Nanobody mutations at the surface of a HigA antidote protein

The binder covers a mostly helical surface of the HigA family addiction module antidote protein from Candidatus Brocadiales. The patch combines hydrophobic side chains, a cluster of acidic ones and a short loop with exposed backbone.

Target sequence: MTRQPTHPGEILKEDVFPALKLKPSKAAEALQISRQYMSDILNCHKPLTPFLCLKVGKLAGNGPELWMNMQSKYNLWEAQQNRENQKILAGVPTLKDLESTLKG

Starting nanobody sequence: QVQLVESGGGLVQAGGSLRLSCAASGSISTPATWGWYRQAPGKQRELVAAIFSKGFTYYADSVKGRFTLSRDNAKNTVYLQMNSLKPEDTAVYYCNVISGGMYWGQGTQVTVSS

Co-folded model of the target and the binder:
Amino acid sequence: MTRQPTHPGEILKEDVFPALKLKPSKAAEALQISRQYMSDILNCHKPLTPFLCLKVGKLAGNGPELWMNMQSKYNLWEAQQNRENQKILAGVPTLKDLESTLKG
Amino acid sequence: QVQLVESGGGLVQAGGSLRLSCAASGSISTPATWGWYRQAPGKQRELVAAIFSKGFTYYADSVKGRFTLSRDNAKNTVYLQMNSLKPEDTAVYYCNVISGGMYWGQGTQVTVSS
Repeated sequence: MTRQPTHPGEILKEDVFPALKLKPSKAAEALQISRQYMSDILNCHKPLTPFLCLKVGKLAGNGPELWMNMQSKYNLWEAQQNRENQKILAGVPTLKDLESTLKG
Repeated sequence: QVQLVESGGGLVQAGGSLRLSCAASGSISTPATWGWYRQAPGKQRELVAAIFSKGFTYYADSVKGRFTLSRDNAKNTVYLQMNSLKPEDTAVYYCNVISGGMYWGQGTQVTVSS
């Protein structure tokens, strides 16, 4: 049931930067990040940090919250798909489980 | 050169609905990103909803589930259907498009009475 949410890098690569006529190298300069980091963002290999969301939001004119929200949804999905996380999560009790233990 | 004209604002009672329209005159190239923003008195302008060329949509948490953004590419028009309106939704609503440049409409007033 869990559909892969959109990574913000995909939107920047396919929508925003082309709409602004902004090549990735020029975007990296404007955002004050390395070209390698820009590439990793656009290929959805690295997340937008909160500060990068602020910079992107200013550049695109739509504020940081859109970008942060999109990245957060992707991060949560990614964490949910991780097999090791799933194993660990299976061992995390609910509050109800903890209350049962405390009564014992 | 793109000019945006918003319409559909007005006075409505809490719980009511309004449909905002934003029509572009001039050329819209692809890809294009459309957005609705609002600014209440004494507050900063905030993004309400956006739609990107591939159809991805974003809604601010404060309007999610109540507002619906749609796009008619043939008419170069976007719509914001606003349902279950609250006094907190009172603001000037602005349309924006990014298409070879960044363009803004003049804004339309939405007032929600209690």

None of these binders has been made or tested, and all structures and outcomes are computed. Numbering runs sequentially along each chain, without an antibody scheme. Each trial mutates the best design so far, initially the starting nanobody, and residues belong to the binder unless assigned to the target.

Trial 1. Do T33→I and G101→R strengthen binding to the target?

Prediction: No, binding stays about the same. In CDR1, T33 only grazes target D15, whereas isoleucine rests against target D15, V16 and A19. Position 101 in CDR3 brushes target A19 as either residue. The added contact brings no clear gain, so the starting design stays.

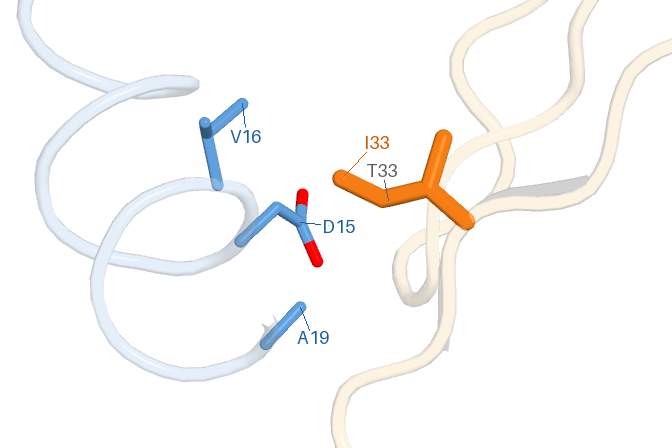
T33→I beside target D15, V16 and A19, with the old side chain gray, the new one orange and target residues blue. Dashes in these pictures mark polar contacts in a single prediction; the text counts only contacts that most of the models share.

Trial 2. Does the variant with F56→R and S99→D outperform the starting design at binding?

Prediction: No, it underperforms by a wide margin. In CDR2, F56 lies against target T6, I11 and M70, and arginine trades that packing for a salt bridge to target E10. Position 99 in CDR3 still skims target A19, while framework Y37 loses its hydrogen bond to the backbone of target G61.

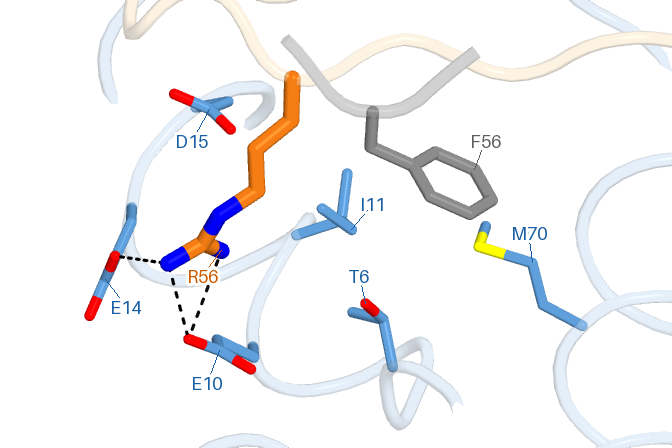
F56→R among target T6, E10, I11 and M70.

Trial 3. With F52→I and G101→D, does the binder become less sticky toward the target?

Prediction: Yes, much less sticky. F52 in CDR2 nestles among target I11, D15, V16 and L66, while G101 is peripheral. Isoleucine may fill the ring's site poorly, but the variant cannot be placed reliably, and neither mutation is isolated.

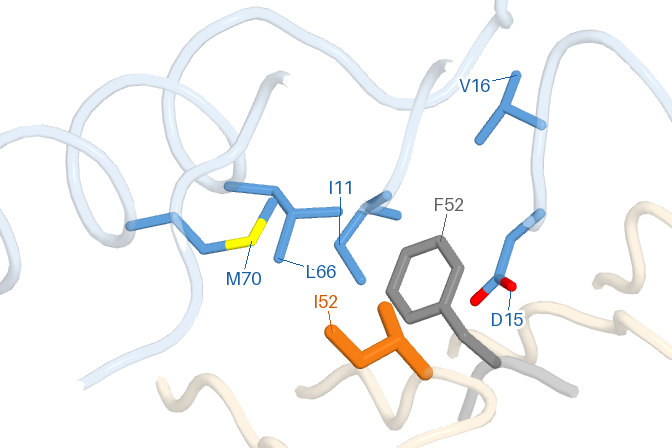
F52→I with target I11, D15, V16 and L66.

Trial 4. Do A32→Y and F52→W strengthen binding?

Prediction: No, binding gets far weaker. A32 in CDR1 hardly reaches target D15, and F52 occupies a largely hydrophobic site. Both replacements are bulkier, so crowding is plausible, although the new contacts are too uncertain to confirm it.

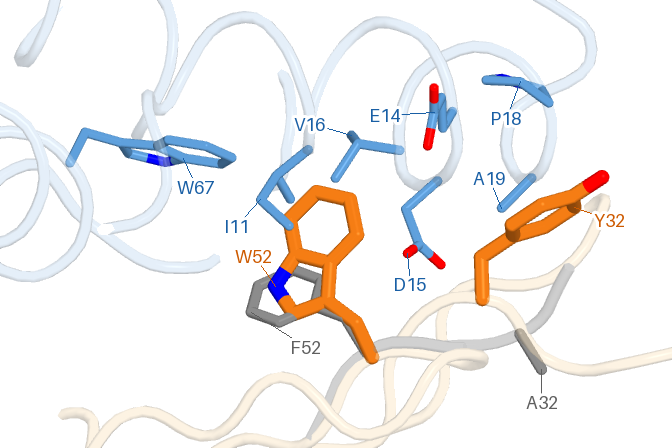
F52→W and A32→Y laid onto the earlier design's pose, near target I11, D15, V16 and A19.

Trial 5. Does the variant with F52→S and I98→T outperform the starting design?

Prediction: No, it falls far short. Smaller polar residues replace the F52 ring and the CDR3 isoleucine that meets target A19 and L20. No dependable binding arrangement emerges, perhaps because two hydrophobic contacts are given up together.

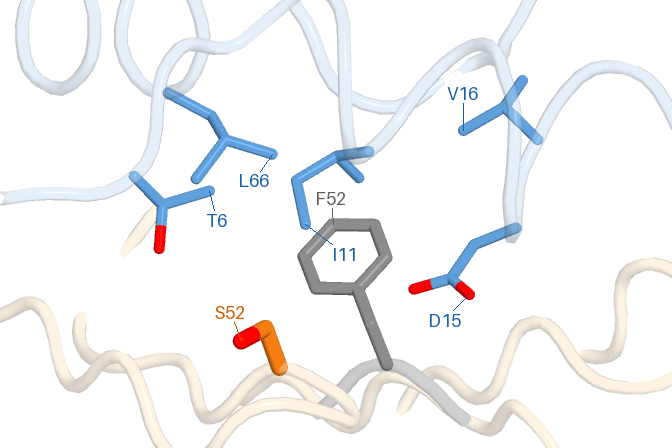
F52→S with target I11, D15, V16 and L66.

Trial 6. With F52→W and F56→L, does the binder become less sticky?

Prediction: Yes, far less sticky. Tryptophan keeps target I11, D15 and L66 but exchanges V16 for M70. Leucine keeps target T6 and I11 and lets go of M70. Both positions stay hydrophobic, which suggests that shape matters here too.

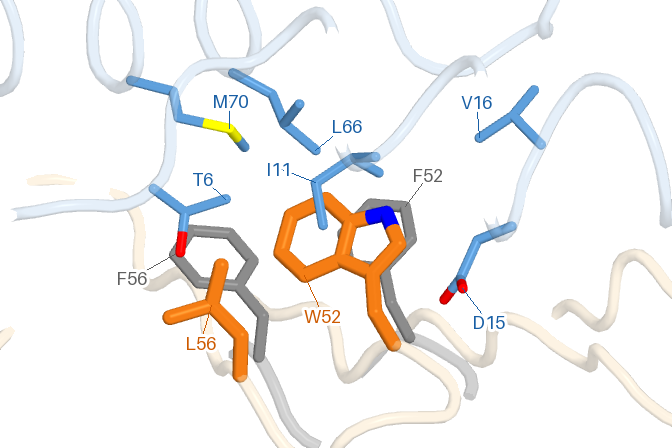
F52→W and F56→L against target T6, I11, V16, L66 and M70.

Trial 7. Do P31→Y and S53→N tighten binding?

Prediction: No, binding gets much weaker. P31 in CDR1 sits against target D15, P18 and A19, and S53 in CDR2 hydrogen-bonds to target D15 through both backbone and side chain. Larger residues may disturb this fit, but the variant's placement is unresolved.

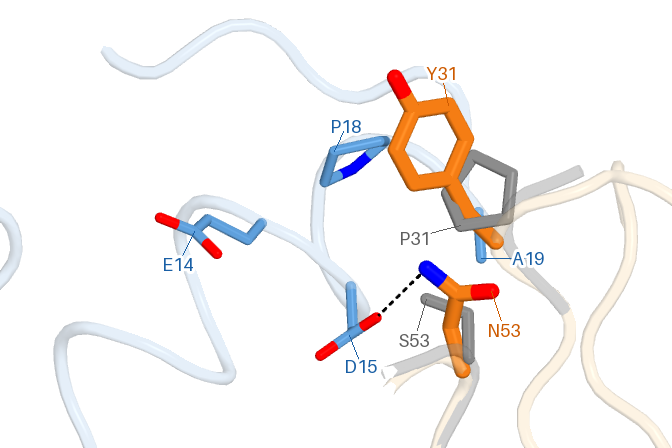
P31→Y and S53→N near target D15, P18 and A19.

Trial 8. Does the variant with F56→R and M102→S outperform the starting design?

Prediction: Yes, by a wide margin, and it becomes the best design so far. In CDR3, M102 only skims target A60 and G61, whereas serine hydrogen-bonds to the backbone of both. R56 replaces the ring's packing with a hydrogen bond to target T6. The binder shifts, and Y37 moves its backbone partner from target G61 to N62. Since F56→R also appears in trial 2, the small polar serine is a tempting explanation, but it is never tried alone.

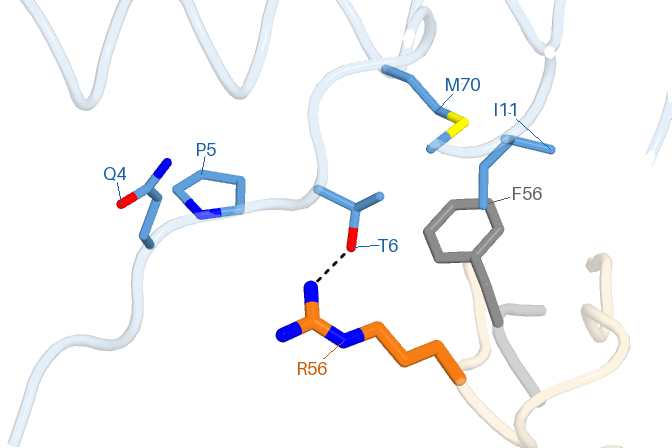
F56→R near target T6, I11 and M70.

Trial 9. With Y59→D and S102→H, does the binder become less sticky?

Prediction: Yes, less sticky. Position 59 in CDR2 loses its backbone hydrogen bond to target K73. Histidine leans on target A60 and G61 but bonds only to the A60 backbone. Either lost bond could contribute.

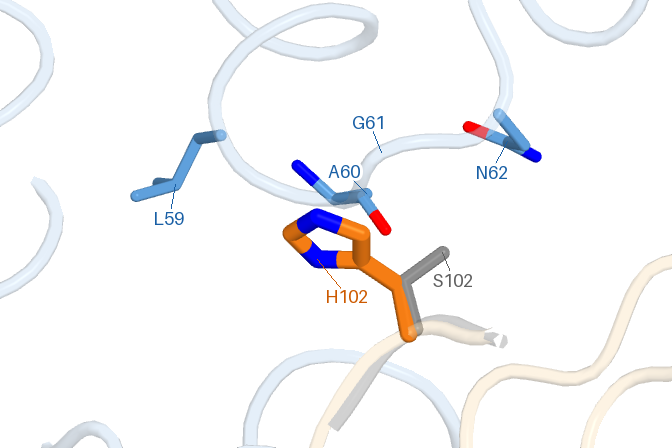
S102→H beside target A60, G61 and N62.

Trial 10. Do K54→G, Y59→R and I98→L strengthen binding?

Prediction: No, binding gets weaker. In CDR2, glycine gives up the K54 salt bridge to target E14, though its backbone bonds to target D15. R59 loses the bond to target K73, and L98 keeps target V16, A60 and N62 but misses L20. The cost may be shared among these losses.

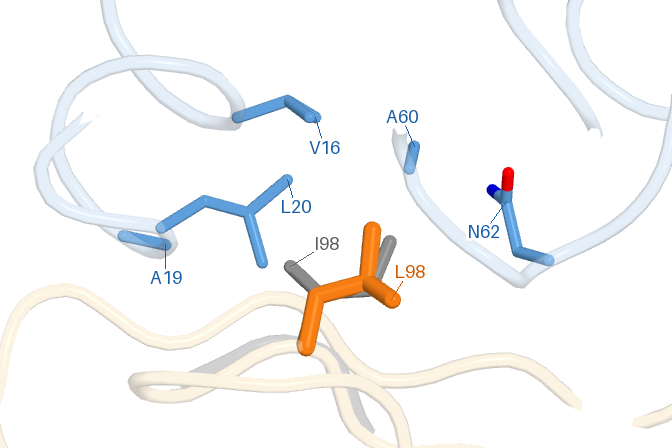
I98→L among target V16, L20, A60 and N62.

Trial 11. Does the variant with R56→F, I98→A and S102→N outperform the best design so far?

Prediction: No, it underperforms. The binder shifts, and the restored phenylalanine only grazes target T6 and I11, without arginine's hydrogen bond. A98 retains just target L20 from isoleucine's packing. N102 also meets target L20, abandoning serine's bonds to target A60 and G61, which may loosen this edge of the interface.

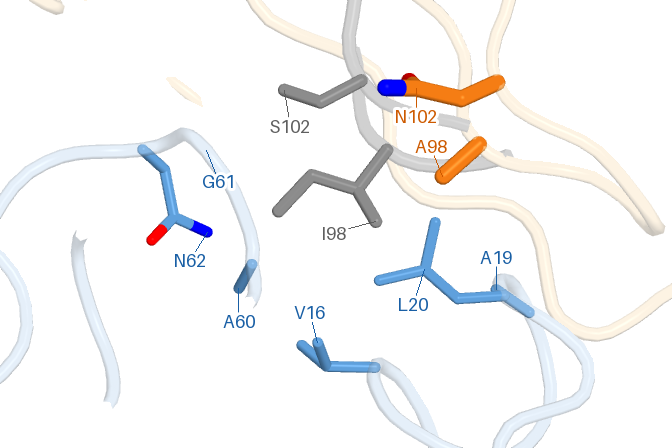
I98→A and S102→N near target L20, A60, G61 and N62.

Trial 12. With S53→N, G100→A and G101→P, does the binder become less sticky?

Prediction: No, about equally sticky. N53 keeps only the backbone bond to target D15, position 100 loses its backbone bond to target A19, and P101 makes no lasting contact. New contacts from Y37 to target N62 and from A50 to target L66 may compensate. The mutations are not kept.

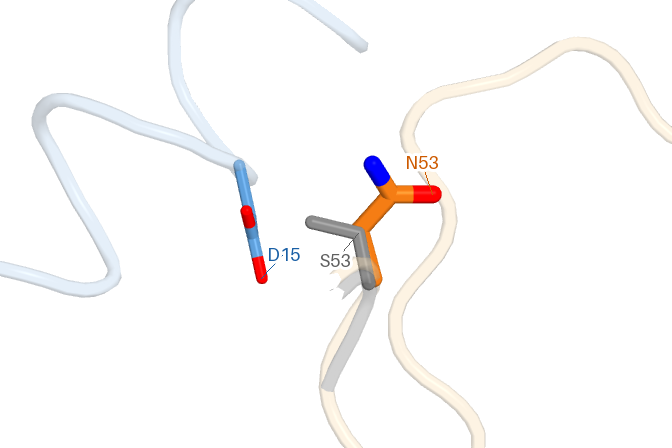
S53→N beside target D15.

Trial 13. Do T33→I, I98→A and S99→D strengthen binding?

Prediction: Yes, binding strengthens, and all three are carried forward. Position 33 trades a hydrogen bond to target D15 for packing against target V16, N62 and W67. A98 leaves target V16, L20 and A60 to sit against G61 and N62, while D99 stays peripheral. The binder shifts, drawing P31 off the target and bringing A32 onto target L20. Each mutation has appeared earlier without a gain, so they may cooperate, with the smaller residue at 98 making room for isoleucine at 33.

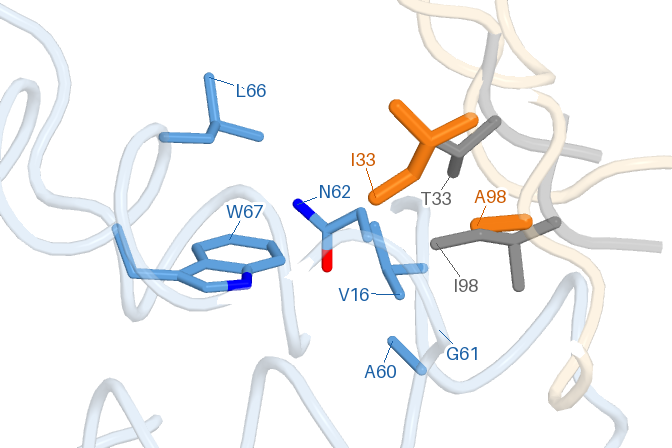
I98→A and T33→I near target V16, G61, N62 and W67, with the old binder laid onto the new pose.

Trial 14. Does the variant with S53→G, R56→D and G100→T outperform the best design so far?

Prediction: No, it underperforms. R56 by now forms a salt bridge with target E10 and rests on target I11. Aspartate loses both contacts and may be repelled by the acidic helix. G53 lacks serine's side-chain bond to target D15, and T100 loses glycine's backbone bond to target A60.

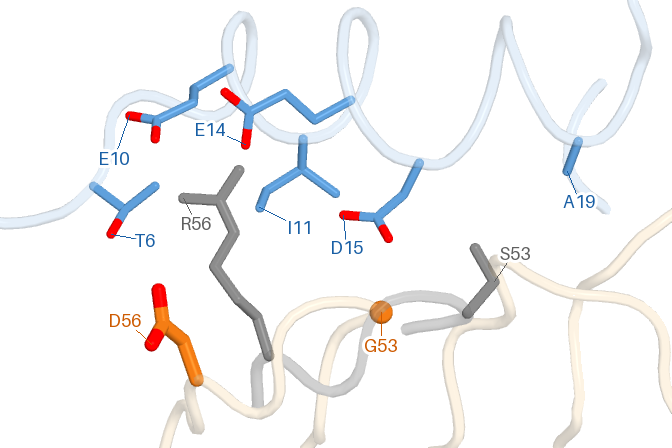
R56→D and S53→G near target E10, I11, E14 and D15.

Trial 15. With R56→F and S102→Q, does the binder become less sticky?

Prediction: Yes, much less sticky. Phenylalanine touches target I11 and E14 but cannot form the salt bridge to target E10. Glutamine lies against target N62 without serine's bond to the G61 backbone. I33 also loses target V16 and W67, suggesting that the polar contacts help seat the hydrophobic ones.

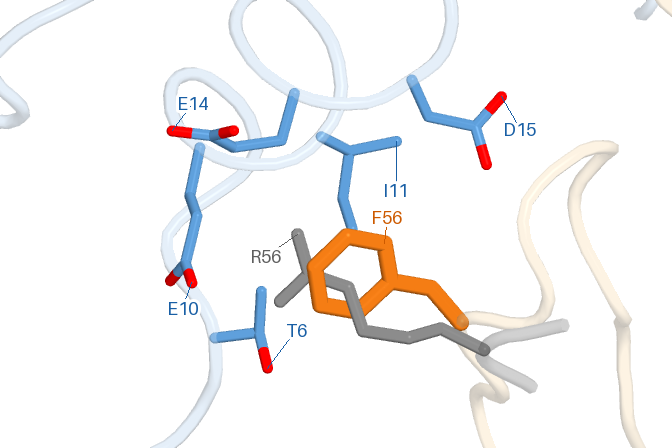
R56→F beside target E10, I11 and E14.

Trial 16. Do W34→M and D99→N strengthen binding?

Prediction: No, binding stays about the same, and neither is kept. Position 34 in CDR1 has no persistent target contact before or after, and position 99 still just brushes target L20 and A60. Its negative charge therefore seems dispensable.

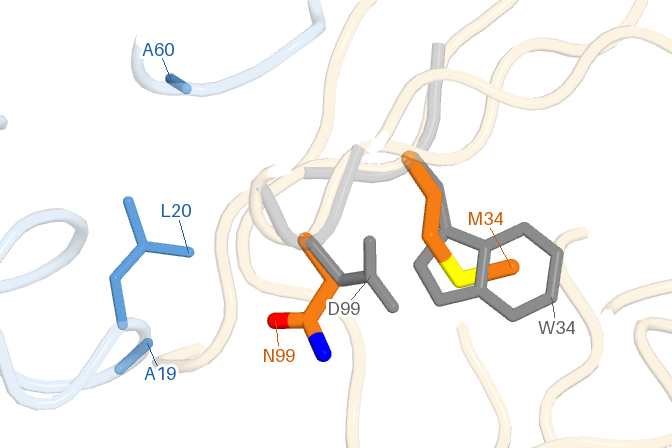
D99→N and W34→M with target A19, L20 and A60.

Trial 17. Does the variant with T30→S and Y58→H outperform the best design so far?

Prediction: No, they perform alike, and the design is unchanged. Position 30 in CDR1 stays off the interface. In CDR2, histidine preserves tyrosine's hydrogen bond to target N69 and its packing with target L66, M70 and K73, so either polar ring appears adequate.

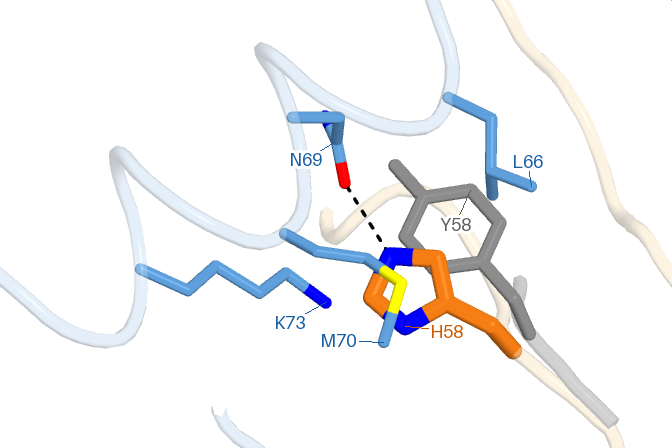
Y58→H against target L66, N69, M70 and K73.

Trial 18. With F52→R, R56→H and G100→F, does the binder become less sticky?

Prediction: Yes, far less sticky. R52 forms salt bridges with target E10, E14 and D15 but releases target V16 and L66. Neither H56 nor F100 holds on to the target, which removes their predecessors' links to target E10 and A60. The new charge pairs apparently cannot repay these losses.

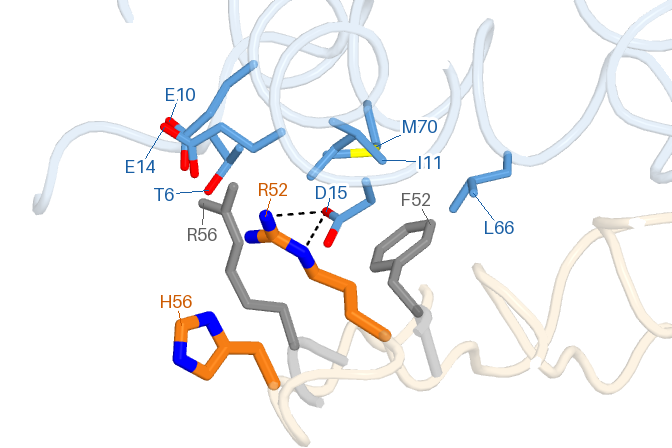
F52→R and R56→H among target E10, I11, E14, D15 and L66.

The best design overall comes from trial 13. It carries T33→I, F56→R, I98→A, S99→D and M102→S, and is predicted to bind far better than the start, with a confidently modelled interface.

Final sequence: QVQLVESGGGLVQAGGSLRLSCAASGSISTPAIWGWYRQAPGKQRELVAAIFSKGRTYYADSVKGRFTLSRDNAKNTVYLQMNSLKPEDTAVYYCNVADGGSYWGQGTQVTVSS

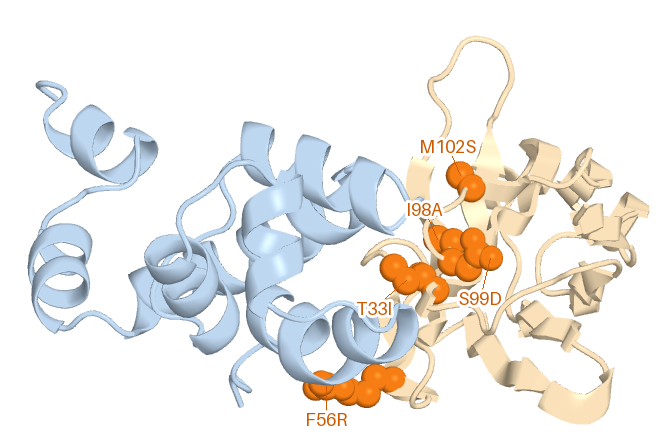
The final complex, with the target pale blue, the binder pale orange and side chains that differ from the start as orange spheres.

For this target, the predictions favor a hydrophobic center, with phenylalanine at 52 against target I11, V16 and L66, and isoleucine at 33, paired with alanine at 98, reaching target V16 and W67. Along the acidic helix they favor positive or hydrogen-bonding side chains: S53, K54 and R56 facing target D15, E14 and E10. Small residues, G100 and S102, suit the backbone of target A60 and G61, while a polar ring at 58 suits target L66, N69 and M70. Y59 and framework residues Y37, L47 and D61 add polar links to target K73, N62 and E65.

Positions 30, 34 and 99 look tolerant of the conservative or similarly hydrophobic changes tried on this design. The predictions argue against replacing F52, since every such variant fares far worse, and against an acid at 56 or a larger residue than serine at 102. Because the mutations always come in groups, these preferences are inferences, and each is best judged alongside its neighbors and the binder's current pose.